User: The target is a flavodoxin-like domain-containing protein from Fusobacterium.

Target sequence: MKKSLIVYYSLSGLTKKVVDVLKKFTDADIYEIDLEKPYSRLTAYTIGLGHCKTGYEPIIRNDIDLSDYDKIFIGGPAWWFTYAPPIHSFIKKYDLSDKVIYPFGTATSNFGSYFERFTKECKAKEMKKPLKIFKSTFKNNLEDTVKAWLDEEYIK

Starting binder: QKPISLKELAKIAQKIADEVDDPEEFAKKFMETYKKYFPEKPLKSLKDIGKLFSKLSKEGLFKAQ

Co-folded model of the target and the binder:
């Protein structure tokens, strides 16, 4: 029986909060992308601009075997109006063409081209409607928002 | 209107980075704070931030990867 997996990167902890709710409702396995050279907040907010613009691929230190997973949640913070470089490295490193992908992300107010670019770059069997979580959502209804999306896009 | 050293500016950038949750919040707050110290030479764009931190890195005041 194939399992579900949550793949994520989180620097400030906001994306991790979404992952905790996803885990609660799906009981999926969790994979946190670990970088050989981690970002600090300052480097993400400064040199991370160039990394996002150029398609920089930071080296992922932790490996994973995807053969047991058919449904994969993939998410991280929006940096500079797109998906963060660790997410780029993951979708470039692994073959996702036989997987159903559940994209998600966190942003203060603007995802920019995050999900347009993610959908274009990530070769998947099926790409679900993205879960877009804004910082304001954490104050009110994170669990309700995630649950509604899961009811709509994810079964079992 | 107090000019500050680049070393002090790098420390302020670090403090702002530790207080905010994404690059958009950082850029807004850092540009606002920078204007208080350099009102005649404000940062006008994200490119200006990139140039500043490139300069700080070259002077050993900011470690880029």
């Amino acid at each position: 029986m194939k399992k579900s997996l949550i793949v994520y990167y989180s620097l400030s902890g906001l994306t991790k909060k979404v992952v905790d709710v996803l885990k609660k409702f799906t009981d999926a396995d969790i994979y946190e992308i670990d970088l050989e050279k981690p970002y600090s907040r300052l480097t993400a907010y400064t040199i991370g601009l160039g990394h996002c613009k150029t398609g920089y691929e930071p080296i992922i230190r932790n490996d994973i075997d995807l053969s047991d997973y058919d449904k994969i949640f993939i998410g991280g913070p929006a940096w500079w109006f797109t998906y963060a470089p660790p997410i780029h490295s993951f979708i470039k490193k692994y073959d996702l063409s036989d997987k159903v992908i559940y994209p998600f992300g966190t942003a203060t107010s603007n995802f920019g081209s995050y999900f347009e670019r993610f959908t274009k770059e990530c070769k998947a069997k099926e790409m679900k409607k993205p879960l877009k979580i804004f910082k304001s959502t954490f104050k009110n209804n994170l669990e309700d928002t995630v649950k509604a999306w899961l009811d709509e896009e994810y079964i079992k | 209107q107090k000019p500050i050293s680049l070393k002090e500016l790098a420390k302020i950038a670090q403090k702002i980075a530790d207080e905010v949750d994404d690059p958009e919040e950082f850029a807004k707050k850092f540009m606002e704070t920078y204007k208080k110290y350099f009102p005649e030479k404000p940062l006008k764009s994200l490119k200006d931030i990139g140039k500043l931190f490139s300069k700080l890195s070259k002077e050993g005041l900011f470690k880029a990867q």

All structures and outcomes here are computed predictions, with no binding measured. What do the binder substitutions p.Glu25Ser, p.Leu46Met and p.Lys63Thr do together?

Advisor: Predicted binding is essentially unchanged, so the starting binder remains the parent sequence. In helix 2, Ser25 gives up glutamate's hydrogen bond to target Thr108 and salt bridge to Lys135. In helix 3, Met46 keeps leucine's contact with target Trp80 and also reaches Phe81, while loop position 63 loses only a glancing contact. The gains and losses may offset each other.

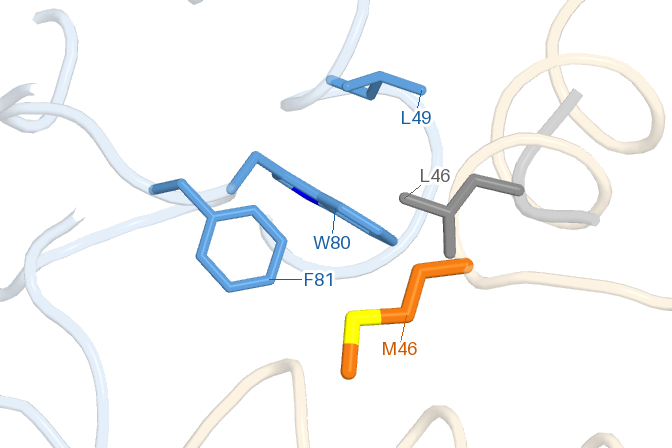
The p.Leu46Met site, with the old side chain gray, the new one orange, and target Leu49, Trp80 and Phe81 blue. Throughout, dashed lines are the polar contacts of just the one model drawn; the text counts only contacts that most of the models share.

User: What about p.Val20Trp, p.Asp22Gln and p.Phe26Tyr?

Advisor: This design ranks far lower. In the parent sequence, loop residues Val20 and Asp22 and helix 2 residue Phe26 all meet target Tyr45. Three larger side chains might crowd that area, but the binder cannot be placed reliably, so its new contacts are unknown.

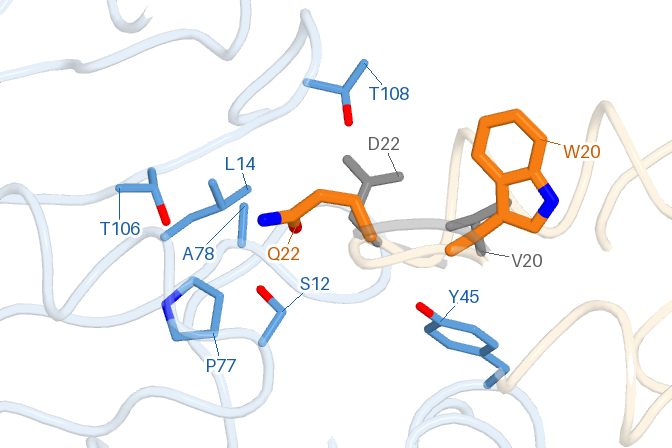
Substitutions p.Asp22Gln and p.Val20Trp, with target residues including Ser12, Tyr45 and Thr108.

User: And p.Gln14Glu with p.Ala17Gln, in helix 1?

Advisor: The pair is predicted to impair binding. Gln14 rests against target Leu42, and Ala17 fits against target Arg41, Leu42 and Tyr45. Added charge beside a leucine or added bulk at position 17 could be responsible, though the modelled complex is too uncertain to tell.

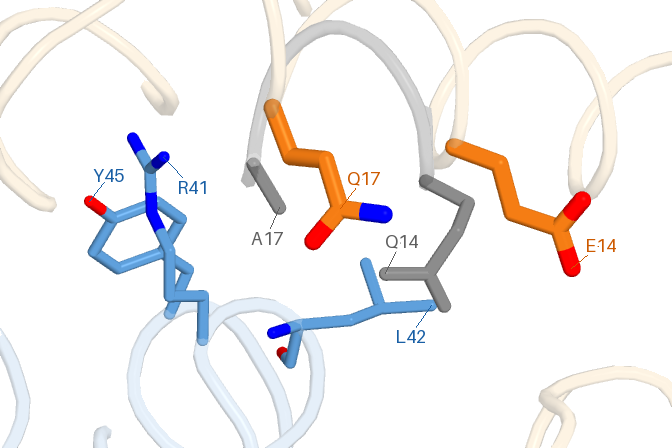
Substitutions p.Ala17Gln and p.Gln14Glu, with target Arg41, Leu42 and Tyr45.

User: How do p.Asp22Ser and p.Pro23Thr fare?

Advisor: Predicted binding is greatly improved, and this design becomes the parent sequence. Ser22 still hydrogen-bonds to target Tyr45 and Thr108. At the start of helix 2, Thr23 keeps proline's packing against target Tyr45, Trp79 and Trp80 and adds a hydrogen bond to the Trp80 backbone, which proline cannot donate.

Elsewhere, binder Glu24 gains a bond to the target Asn110 backbone, and binder Ile49 and Phe53 reach target Leu49 and Trp80, respectively. Binder Val20 and Asp21 lose some backbone bonds. The interface seems to resettle, and neither substitution can take the credit alone.

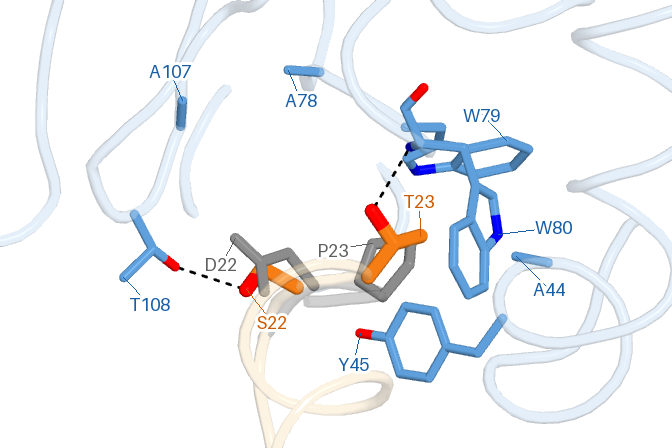
Substitutions p.Pro23Thr and p.Asp22Ser, with target residues including Tyr45, Trp79, Trp80 and Thr108.

User: What happens with p.Ala13Leu and p.Glu24Asn?

Advisor: The design ranks lower than its parent. Glu24 lies against target Thr108 and hydrogen-bonds to Ser109 and Asn110. The shorter, neutral Asn24 touches target Phe81 instead, and binder Glu25 loses hold of target Thr108. Position 13 in helix 1 only grazes target Leu42 either way, so release of the target loop is the likelier cause.

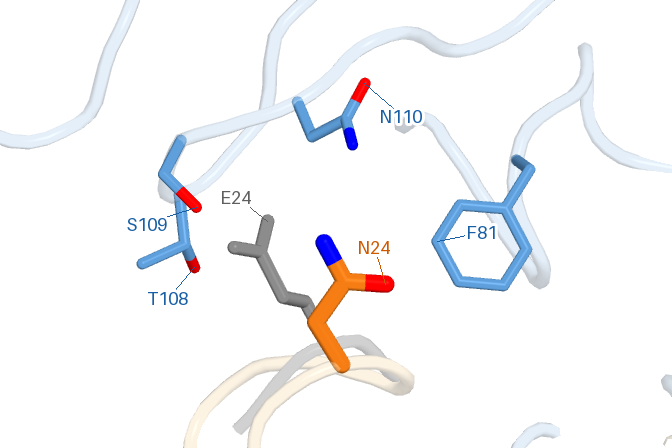
The p.Glu24Asn site, with target Phe81, Thr108, Ser109 and Asn110.

User: What about p.Gln14Tyr, p.Phe53Tyr and p.Ala64Val?

Advisor: Predicted binding is sharply reduced. Tyr14 retains the contact with target Leu42, and Val64, in the tail, loses a faint one with target Thr43. In helix 3, Tyr53 keeps target Thr46 and Trp80 but loses Leu49. Its hydroxyl may suit this largely nonpolar patch poorly, but such modest contact changes do not fully explain the drop.

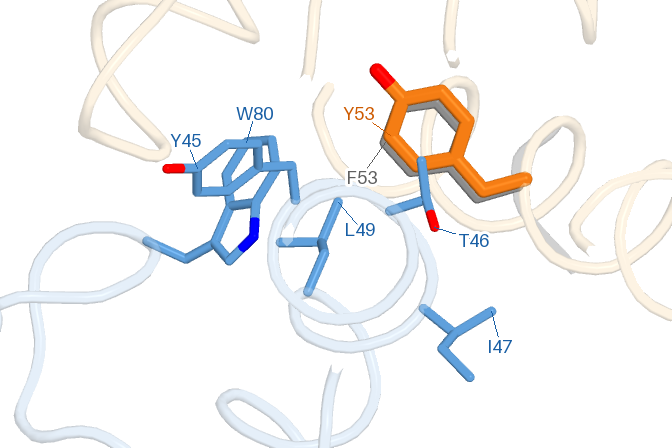
The p.Phe53Tyr site, with target residues including Thr46, Leu49 and Trp80.

User: And p.Leu6Asp with p.Ala64Ser?

Advisor: These are predicted to improve binding, and both enter the parent sequence. Position 6 in helix 1 has no lasting target contact before or after, and position 64 merely goes from brushing target Thr43 to brushing Ser40. The contacts do not explain the gain.

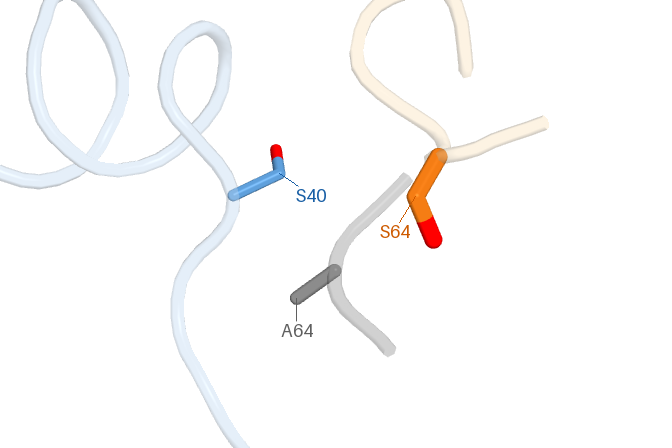
The p.Ala64Ser site beside target Ser40, with the old binder laid onto the new pose.

User: What do p.Val20Trp and p.Phe26Met do?

Advisor: They are predicted to impair binding severely. Trp20 keeps the backbone hydrogen bond to target Arg41 but loses valine's packing against Tyr45. Met26 retains target Tyr45 and Trp80 but loses Thr46, and binder Ala17 slips off target Arg41 and Leu42. A compact valine and a rigid phenyl ring probably fit this surface better.

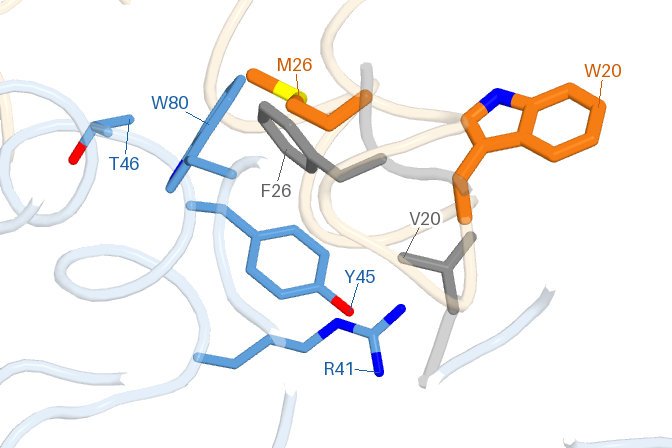
Substitutions p.Phe26Met and p.Val20Trp, with target Arg41, Tyr45, Thr46 and Trp80.

User: How about p.Ala17Pro and p.Phe53Gln?

Advisor: This design falls far below the parent sequence. Pro17 keeps alanine's contacts, though proline may strain helix 1. Gln53 stays against target Thr46 and bonds to the Tyr45 backbone, but gives up Trp80. Binder Phe26 and Phe62 also lose target Thr46 and Leu42, respectively. The new polar bond apparently cannot make up for these changes.

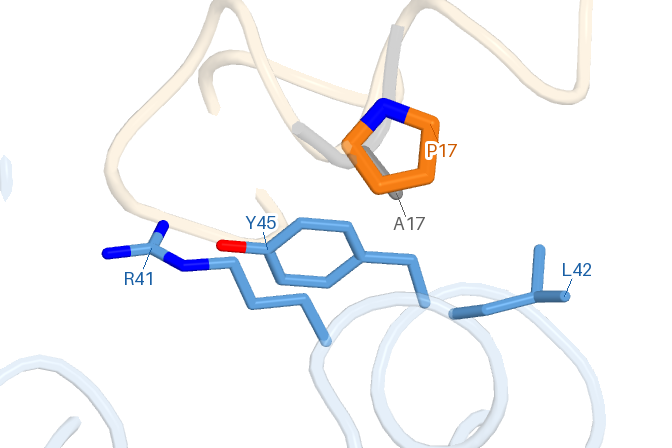
The p.Ala17Pro site, with target Arg41, Leu42 and Tyr45.

User: What follows from p.Glu24Leu and p.Phe62Met?

Advisor: Predicted binding is much reduced. Leucine's side chain cannot hydrogen-bond, and Leu24 leaves target Ser109 and Asn110 for Phe81. Binder Glu25 also loses target Thr108 and Lys135. In the tail, Met62 keeps target Leu42 and Thr46 but loses Ile47. The resemblance to the Asn24 design points toward position 24, although Met62 may contribute.

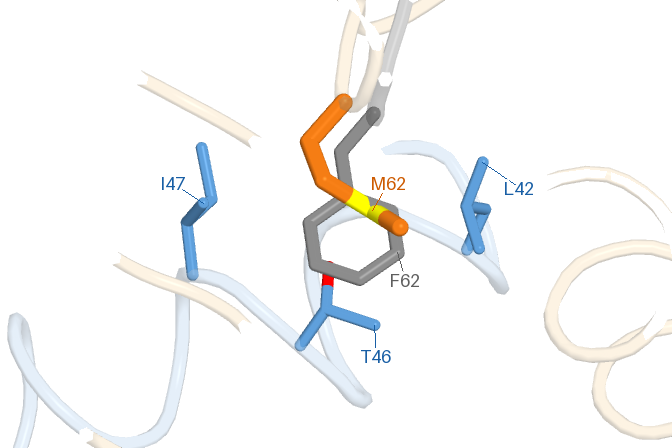
The p.Phe62Met site, with target Leu42, Thr46 and Ile47.

User: And p.Phe26Tyr with p.Gly50Ile?

Advisor: The pair ranks lower. Tyr26 holds target Tyr45 and Thr46 but loses Trp80. In helix 3, Ile50 presses against target Leu49 and Lys53, where glycine hardly reached Leu49. Meanwhile, binder Glu25 loses its bond to target Thr108, and binder Leu46 leaves target Phe81. Extra bulk at either site may displace useful contacts.

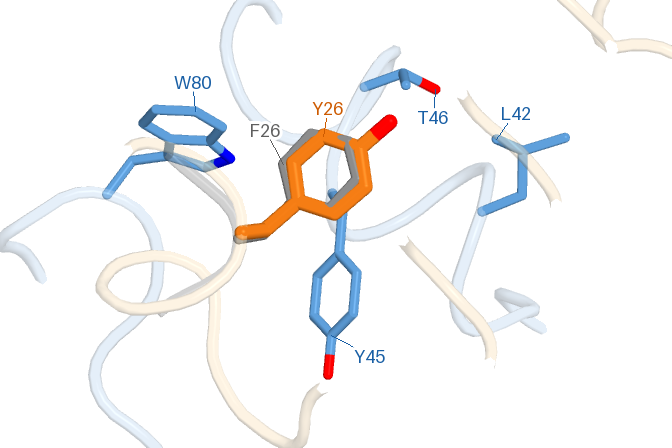
The p.Phe26Tyr site, with target Leu42, Tyr45, Thr46 and Trp80.

User: What about p.Glu24Asn with p.Phe53Arg?

Advisor: Predicted binding drops steeply. No dependable arrangement of the complex emerges, so any explanation rests on the parent sequence. Shortening Glu24 could break its bonds to target Ser109 and Asn110, while Arg53 would put a charge where phenylalanine meets target Thr46 and Trp80.

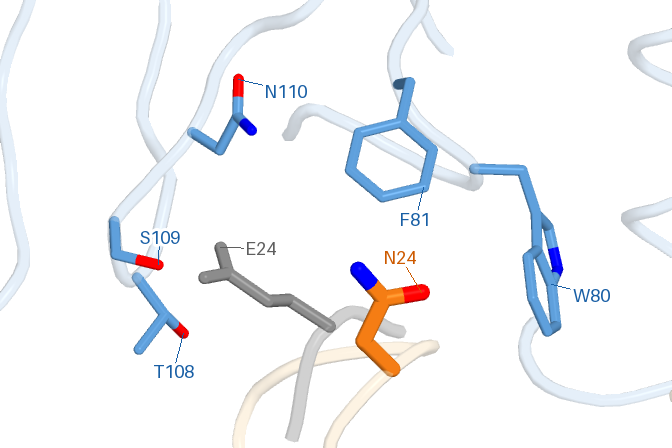
The p.Glu24Asn site, with target Trp80, Phe81, Thr108, Ser109 and Asn110.

User: How do p.Ser22Asp, p.Thr23Asp and p.Phe53Ile compare?

Advisor: Together they rank far lower. Asp22 loses serine's bonds to target Tyr45 and Thr108. Asp23 keeps the bond to the target Trp80 backbone but loses Trp79, and Ile53 keeps target Thr46 but loses Trp80. Binder Glu24 and Glu25 also shed hydrogen bonds. Asp22 bonds to both partners in the starting binder, so the trouble may lie in clustered negative charges or the missing ring at 53.

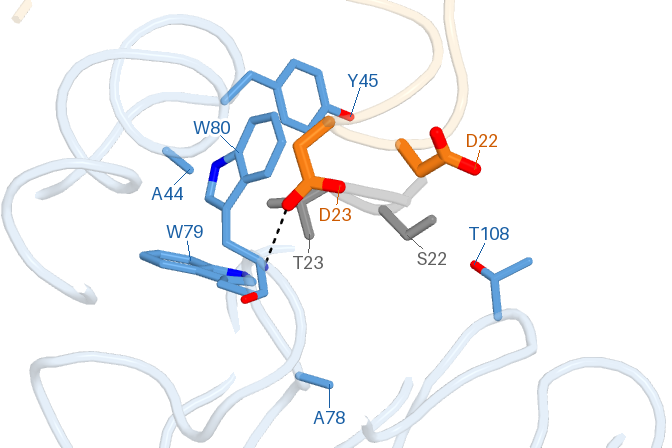
Substitutions p.Thr23Asp and p.Ser22Asp, with target residues including Tyr45, Trp79, Trp80 and Thr108.

User: What do p.Asp18Asn, p.Ile49Leu and p.Phe62Leu do?

Advisor: This design ranks higher and becomes the parent sequence. Asn18 in helix 1 now brushes target Arg41. In helix 3, binder position 49 switches from target Leu49 to Trp80, while binder Phe53 picks up target Leu49. Leu62 preserves phenylalanine's contacts with target Leu42, Thr46 and Ile47, so a ring seems unnecessary there. Better packing around Trp80 is a plausible reason, though no substitution is isolated.

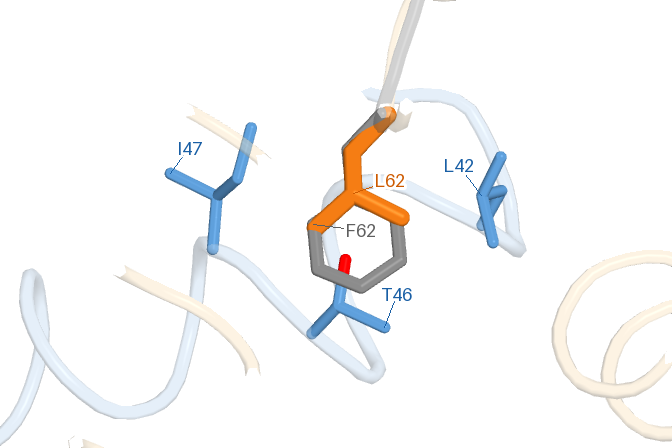
The p.Phe62Leu site, with target Leu42, Thr46 and Ile47.

User: And p.Thr23Pro with p.Met31Gln?

Advisor: Predicted binding is about the same, and the parent sequence stays. Pro23 still nestles against target Tyr45, Trp79 and Trp80 without threonine's hydrogen bond, suggesting that bond is dispensable. Position 31 in helix 2 makes no stable target contact either way. Binder Asp21 gains a backbone bond to target Ser12, while binder Phe26 loses target Trp80.

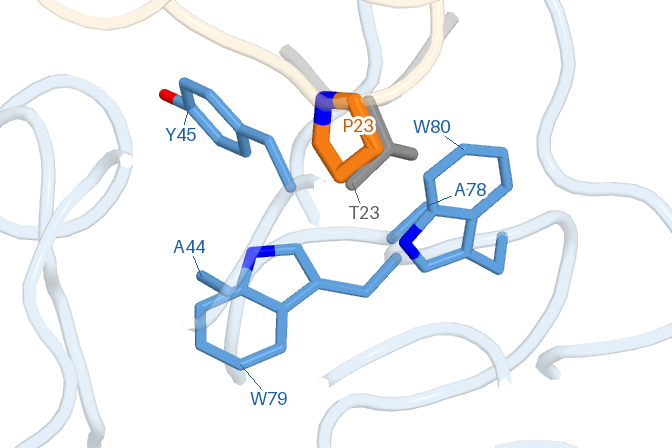
The p.Thr23Pro site, with target residues including Tyr45, Trp79 and Trp80.

User: What about p.Thr23Pro with p.Ser64Asn?

Advisor: The design ranks about level with the parent sequence, which is kept. Pro23 comes with the same contact changes as before. Where Ser64 only skims the surface, Asn64 hydrogen-bonds to target Pro38, Ser40 and Thr43, with no evident net benefit. Both proline designs hint that Ser22 matters more than Thr23 in their earlier joint gain.

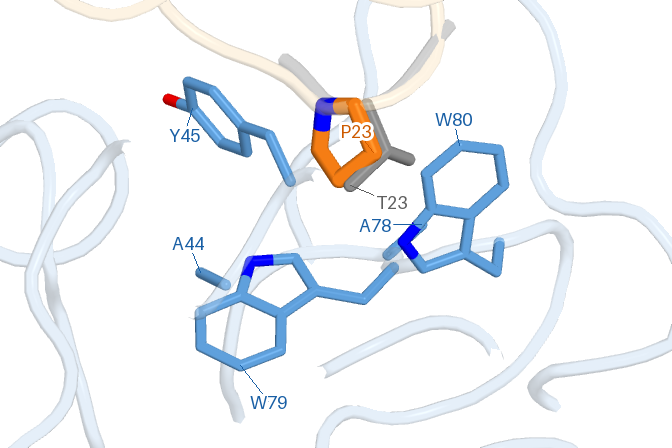
Substitution p.Thr23Pro, with target Ala44, Tyr45, Ala78, Trp79 and Trp80.

User: Which design is best overall?

Advisor: The one carrying p.Leu6Asp, p.Asp18Asn, p.Asp22Ser, p.Pro23Thr, p.Ile49Leu, p.Phe62Leu and p.Ala64Ser. It ranks far above the start, and its interface is confidently predicted.

Its sequence is: QKPISDKELAKIAQKIANEVDSTEEFAKKFMETYKKYFPEKPLKSLKDLGKLFSKLSKEGLLKSQ

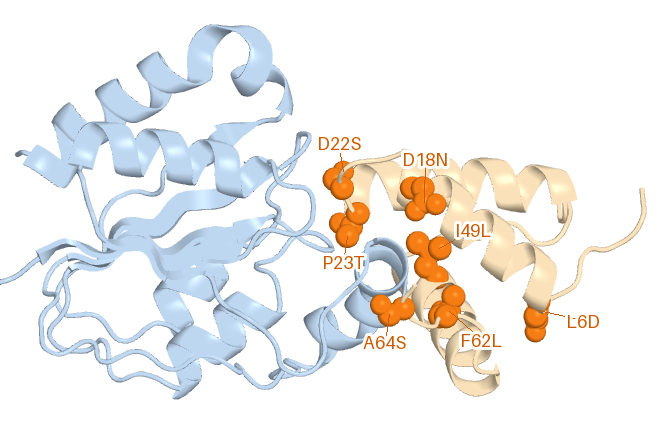
The whole final complex, with the target pale blue, the binder pale orange, and side chains that differ from the start as orange spheres.

User: What does this target want from a binder?

Advisor: The predictions favor close nonpolar packing around target Tyr45 and Trp80, flanked by polar contacts. Because substitutions come in groups, individual preferences are inferences.

On the binder, that means compact Ala17 and Val20 against target Tyr45, phenylalanines at 26 and 53 spanning target Thr46 and Trp80, and leucines at 46 and 49 against Trp80. Leucine or phenylalanine at 62 covers target Leu42 and Ile47. Serine is favored at 22, followed by threonine or proline at 23. Glu24 hydrogen-bonds to the target loop at Ser109 and Asn110, while Asp21 pairs with target Arg41 and Lys135. Binder Glu25 adds polar contacts but appears more replaceable.

The predictions disfavor designs with bulk at 17 or 20, proline at 17, adjacent aspartates at 22 and 23, asparagine or leucine at 24, or any of the tested replacements for Phe26 and Phe53, even tyrosine.